Client: Which surface does the binder cover on this target, a putative outer surface protein from Hyphomonas?

Consultant: Mainly a helix near the C-terminus, where nonpolar side chains lie among charged ones. All structures and binding effects here come from computation, not measurement.

Client: The target sequence is: MYFTAPSSAQQGDRIQVTVNGLPNGTEGVKFITSGNSGIDIVTASGGSASFTISLDLPGTTTIEAIAQDKYGGTLASISHAISVKDKSFDAAAAPLHRFGMGGSLSGISEAIVGTLTDIYAQGSGEAEQVEFSASNADMGWMMPVQISPGGSTSASVRLNSEGTATIYAKFMDKLGNVLGQASHAIRVVADPAKKQGSTDLAALMNSRAEDILRRLGNKS

The starting minibinder, 89 residues long, is: SPSLEAFDLDQFSAVMRAVENGDFKEVEKILSKMSQEQFDAHFDMFYLIMDSVDEVPEEEREAFEKFVKFSLQIFRETYREIQKRRKAQ

This is the structural model for those sequences.
Amino acid sequence: MYFTAPSSAQQGDRIQVTVNGLPNGTEGVKFITSGNSGIDIVTASGGSASFTISLDLPGTTTIEAIAQDKYGGTLASISHAISVKDKSFDAAAAPLHRFGMGGSLSGISEAIVGTLTDIYAQGSGEAEQVEFSASNADMGWMMPVQISPGGSTSASVRLNSEGTATIYAKFMDKLGNVLGQASHAIRVVADPAKKQGSTDLAALMNSRAEDILRRLGNKS
Amino acid sequence: SPSLEAFDLDQFSAVMRAVENGDFKEVEKILSKMSQEQFDAHFDMFYLIMDSVDEVPEEEREAFEKFVKFSLQIFRETYREIQKRRKAQ
Repeated sequence: MYFTAPSSAQQGDRIQVTVNGLPNGTEGVKFITSGNSGIDIVTASGGSASFTISLDLPGTTTIEAIAQDKYGGTLASISHAISVKDKSFDAAAAPLHRFGMGGSLSGISEAIVGTLTDIYAQGSGEAEQVEFSASNADMGWMMPVQISPGGSTSASVRLNSEGTATIYAKFMDKLGNVLGQASHAIRVVADPAKKQGSTDLAALMNSRAEDILRRLGNKS
Repeated sequence: SPSLEAFDLDQFSAVMRAVENGDFKEVEKILSKMSQEQFDAHFDMFYLIMDSVDEVPEEEREAFEKFVKFSLQIFRETYREIQKRRKAQ
């Protein structure tokens, strides 16, 4: 097994990491990345597996690749280190909204479906207008809201669909030039009073399994 | 070729609920009663779901794929522990 990946990168780079020469019987590769949460399992194909990572933290990022059989048994493992350089600020080369120069969003991270909640925008620097939008959620009429420089505002959002609701804010100066954008994600789950356990993801797994069974004709 | 004849949707549902609730003792309890044919069918279902994550709406896809991968890892770890115990007896 060996990596095909850079040994150095700049903060903010997106890179592809590939592990090659996988042992016979490898079904997937588990990638464990320092500084990131969660578990990423990539299906092996042709003796290789690849995934893409964003290198958002400066310093050393360590990536462990664990080759696994169908049952999750470890067949082999290796590690690779990437030196992530602190990105020296270059205002002429960087998009302004990537540095949060316009402002930020905050609010709840999880809610029961049907919740009406406020999302708070904090302007920074020269922001004098905020334009809200949403995916997988309802906001009322979304005209740009005027704010004082460094001021704050809020918008109400109705979380009427299970899944991920994402709220966007475009921060603008007095003339409407975009200074930056921010987003805030809310996990919207089923009402726990209607189900054992408070989850839409387990229900979605079961719905997918049922659809697969239906397509294959295993159960009518 | 995947064979889903030994797959049990109610059993799968109970495991997925236990994983979402963080009740890994319940996961072990359910899996400890499975035959090898049931294990194989349930593993095959996980891979079929993973091969079709693009059929989930884009807004839900990242969270769903993360949960599928997490659930599969829990299922594998529990399976390996059960097999070690069966061999040690």

What do S32D, E60D, L72F and Q73N do?

Consultant: Binder E60 grazes target L204, and binder L72 grazes target I41; S32 and Q73 have no steady partner. Predicted affinity is essentially unchanged, so the start remains the baseline. D60 hydrogen-bonds to target T199 and F72 meets I41, apparently to little benefit.

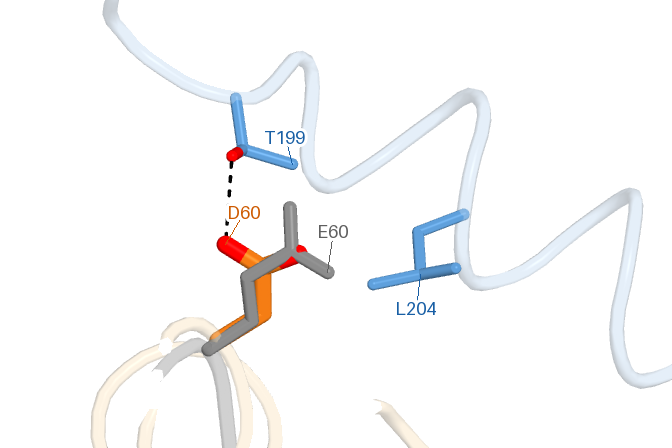
E60D near target T199 and L204, with the old side chain gray, the new one orange and target residues blue. Only one of the repeated predictions is pictured each time, with dashes for its possible hydrogen bonds; some don't hold up in repeat predictions, and the text doesn't count them.

Client: And L9V, F12M, I49L and K66Q?

Consultant: Binder L9, F12 and I49 line the target helix, contacting E210, M205/A209 and M205/R208/A209/I212 respectively; K66 is free. The calculation disfavors this design. No reliable pose emerges, perhaps because several nonpolar contacts are reshaped together.

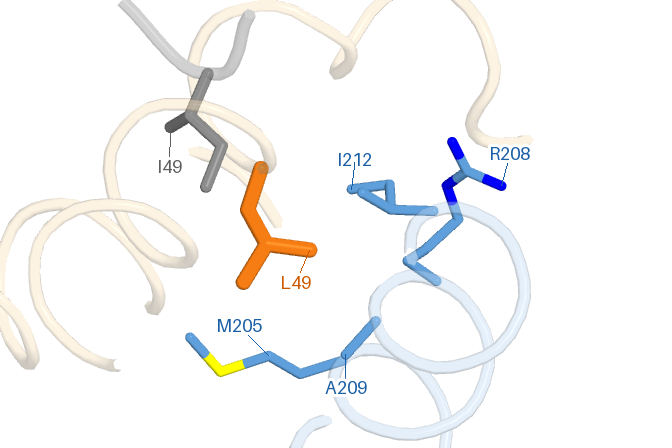
I49L with target M205, R208, A209 and I212.

Client: What about L72Y and E77N?

Consultant: Binder L72 only brushes target I41, and E77 has no steady contact. Predicted affinity is much higher, making this the baseline. Y72 rests on I41 and hydrogen-bonds to the backbone of target G72. N77 bonds to the target's W141 backbone and lies against W141 and M143. Both can donate hydrogen bonds, which probably helps secure these patches, though their contributions cannot be separated.

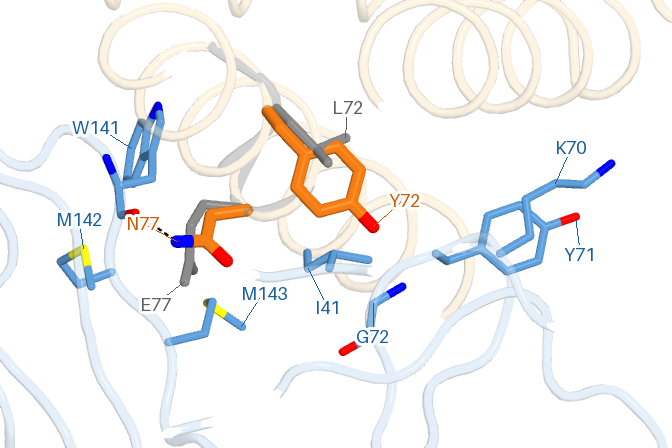
L72Y and E77N with target I41, G72, W141 and M143.

Client: How do F12L and F70G fare?

Consultant: Binder F12 covers target M205 and A209, while F70 sits among target L116, D138, S156, V157 and R158. The pair is predicted to be very harmful. The pose becomes uncertain; glycine plausibly leaves a cavity and destabilizes the binder helix, but F12L may contribute.

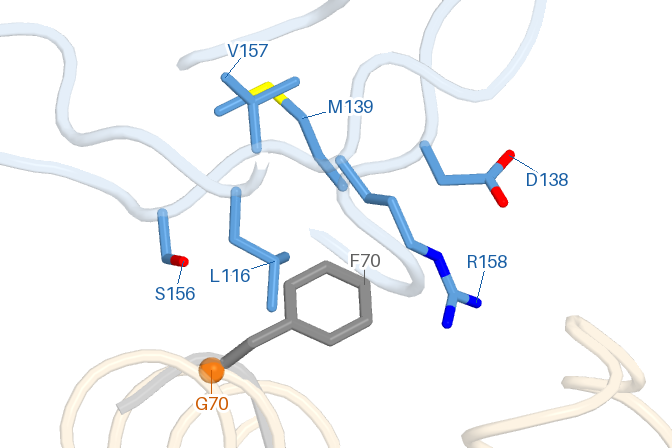
F70G with target L116, D138, S156, V157 and R158.

Client: And E20F, F43W, F67L and N77L?

Consultant: Binder E20 salt-bridges target R158, F43 touches target K70 and Y71, F67 spans target L116, L201, A202 and M205, and N77 bonds to W141. Predicted affinity is far lower. The salt bridge goes, W43 disengages, L67 misses A202, and leucine at 77 cannot make the side-chain hydrogen bond. These losses may add up.

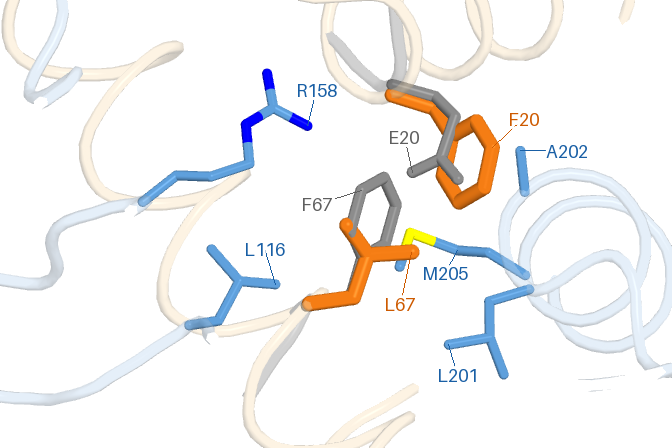
F67L and E20F with target L116, R158, L201, A202 and M205.

Client: What if E20F comes with F24T?

Consultant: Besides E20's salt bridge, this affects binder F24, which lies on target D138 and G140. The pair is predicted to be harmless, and the baseline stays. F20 keeps a backbone bond to R158 and adds L201, while T24 loses contact. The bridge seems dispensable, pointing to the previous design's other substitutions.

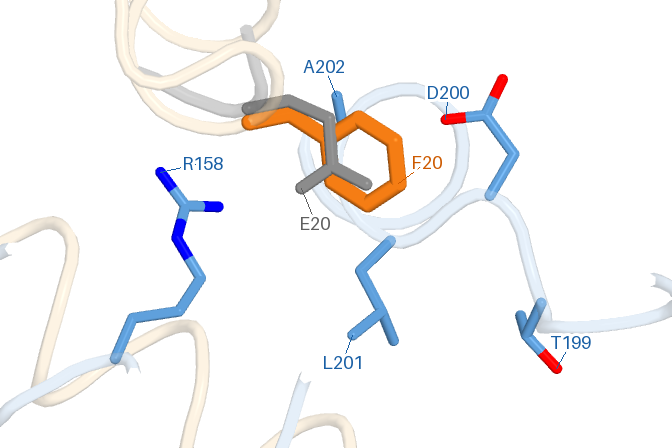
E20F with target R158, D200, L201 and A202.

Client: What about K29R, I49V, A63E and V68G?

Consultant: Binder K29 is free, I49 touches target M205, A63 grazes L201, and V68 touches target I39 and M205. The calculation favors this design, and all four carry forward. V49 reaches M205, R208 and A209, E63 rests on L201, and G68 nearly loses contact. Smaller side chains may let the target helix settle closer.

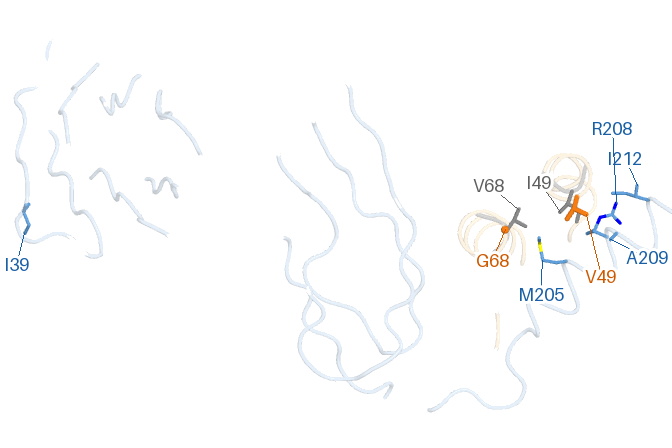
I49V and V68G with target I39, M205, R208 and A209.

Client: And S13L with K69N?

Consultant: Binder S13 skims target N206; K69 salt-bridges target D118 and hydrogen-bonds to S154. Predicted affinity is lower. L13 gains contact with N206, but the short, neutral N69 loses both partners, the likelier cost.

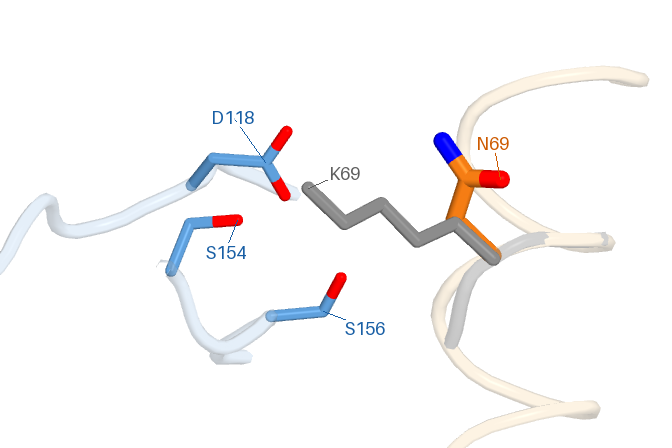
K69N with target D118, S154 and S156.

Client: How about E55R, F67H, Q73D and N77L?

Consultant: Binder E55 pairs with target R208 and R215, F67 covers its nonpolar patch, and Q73 and N77 bond to the target backbone at M139/S156 and W141. This design is strongly disfavored by the calculation. The pose shifts, R55 faces positive charges, H67 keeps only L201, and D73 and L77 disengage. Repulsion and lost anchoring probably combine.

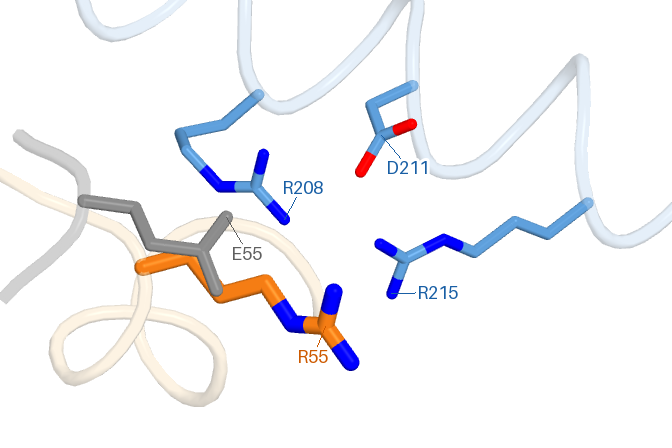
E55R with target R208, D211 and R215.

Client: And K66E with R80M?

Consultant: Binder K66 leans on target L116, and R80 grazes M143 and P144. The pair is predicted to be harmful. E66 still touches L116, M80 has no partner, and binder E60 loses a bond to T199; these modest changes offer no clear explanation.

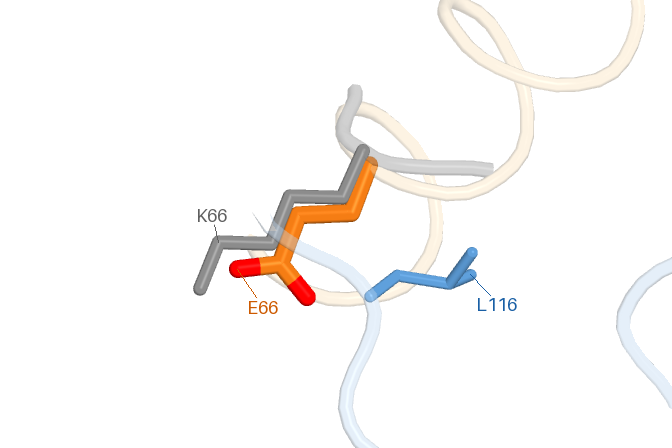
K66E with target L116.

Client: What of F7I, V49W, V56Y and T78E?

Consultant: Binder F7 contacts target L213, V49 the M205/R208/A209 patch, V56 R208, and T78 W141. Predicted affinity is much lower. I7 and Y56 keep their partners, but W49 loses A209 and E78 scarcely reaches W141. Tryptophan may be too bulky against the helix.

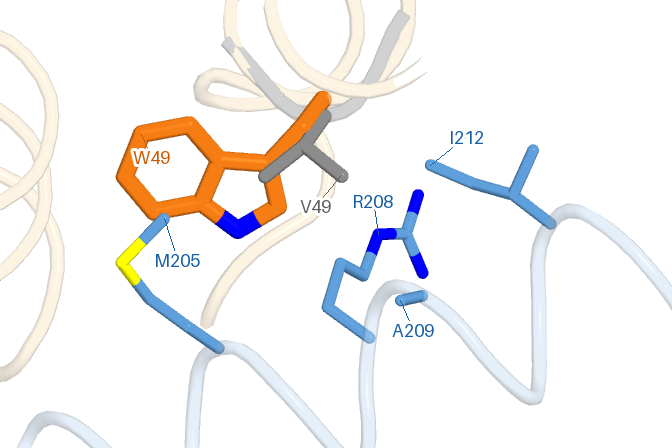
V49W with target M205, R208 and A209.

Client: And V56E, E60V, K69Y and F70H?

Consultant: Binder V56 touches target R208, E60 bonds to T199, K69 pairs with D118, and F70 occupies its site by V157. The calculation heavily disfavors the set. E56 gains a salt bridge to R208 and H70 a bond to S156, but the T199 and D118 links disappear and H70 leaves D138. The losses seem to outweigh the gains.

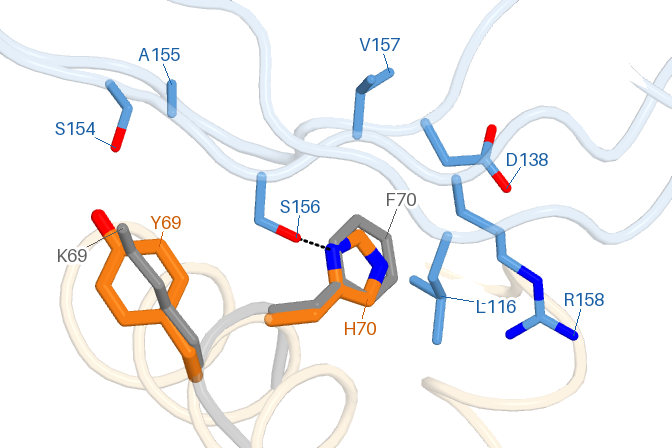
F70H and K69Y with target L116, D118's neighboring strand residues S154 and S156, and D138 and R158.

Client: What do E28L and E81R do?

Consultant: Binder E28 and E81 both touch target W141. The substitutions are predicted to be helpful and join the baseline. L28 barely reaches W141, R81 lies against it, and binder R80 gains a bond to the P144 backbone. Arginine may suit the aromatic ring better than glutamate does.

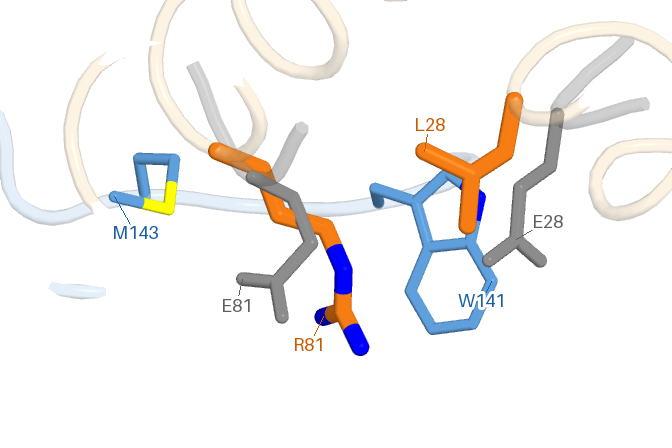
E81R and E28L with target W141 and M143.

Client: And V49L with E60D?

Consultant: Binder V49 contacts target M205, R208 and A209; E60 meets T199 and L204. Predicted affinity holds about level, so the baseline stands. L49 trades M205 for I212, and D60 keeps the T199 bond. Leucine seems tolerable here, suggesting that I49L's companions mattered in the earlier design.

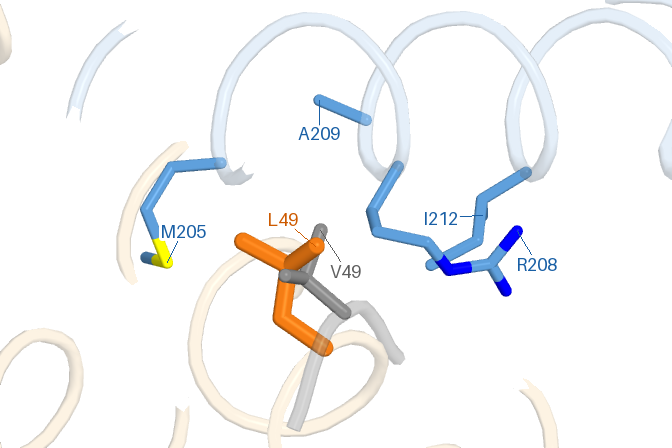
V49L with target M205, R208, A209 and I212.

Client: What about F70E and R80L?

Consultant: Binder F70 fills the site by target V157, while R80 touches M143 and bonds to P144. Predicted affinity is far lower. E70 salt-bridges R158 but loses D138 and V157, and L80 loses the P144 bond. A charge pair probably cannot replace the ring's broad contact.

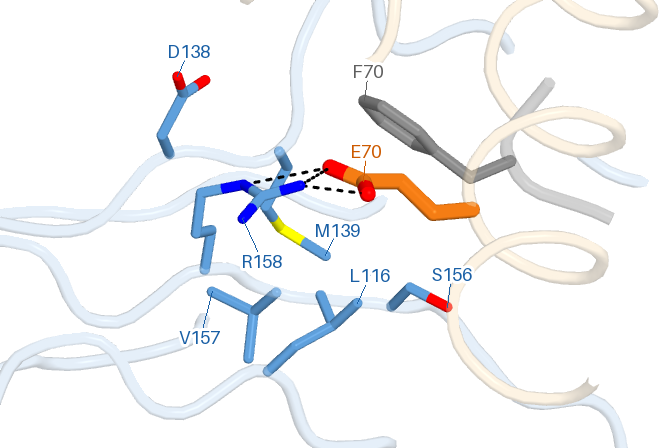
F70E with target L116, D138, S156, V157 and R158.

Client: Which design comes out best?

Consultant: The one carrying E28L, K29R, I49V, A63E, V68G, L72Y, E77N and E81R, with predicted affinity far above the start's: SPSLEAFDLDQFSAVMRAVENGDFKEVLRILSKMSQEQFDAHFDMFYLVMDSVDEVPEEEREEFEKFGKFSYQIFRNTYRRIQKRRKAQ

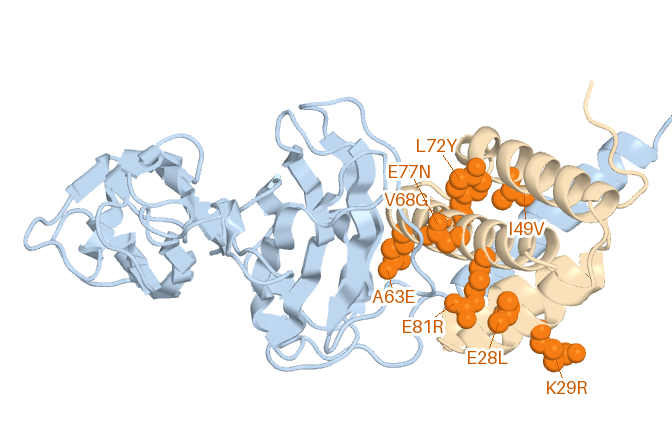
The final complex, target pale blue and binder pale orange, with substituted side chains as orange spheres.

Client: So what does this target want?

Consultant: The predictions favor nonpolar cover of the target helix, with binder F12, F67 and a moderate aliphatic side chain at 49, plus F70 against the strands. They favor complementary charges, binder E55 facing target R208 and R215 and K69 facing D118. Around target W141, they favor the hydrogen-bond donors Q73, N77 and R80, with R81 beside the ring. Y72 accompanies the large gain, though its target contacts do not persist. They discourage replacing those phenylalanines, adding great bulk at 49, reversing the charge at 55, or removing those donors. Since the substitutions come in groups, each single-position preference remains an inference.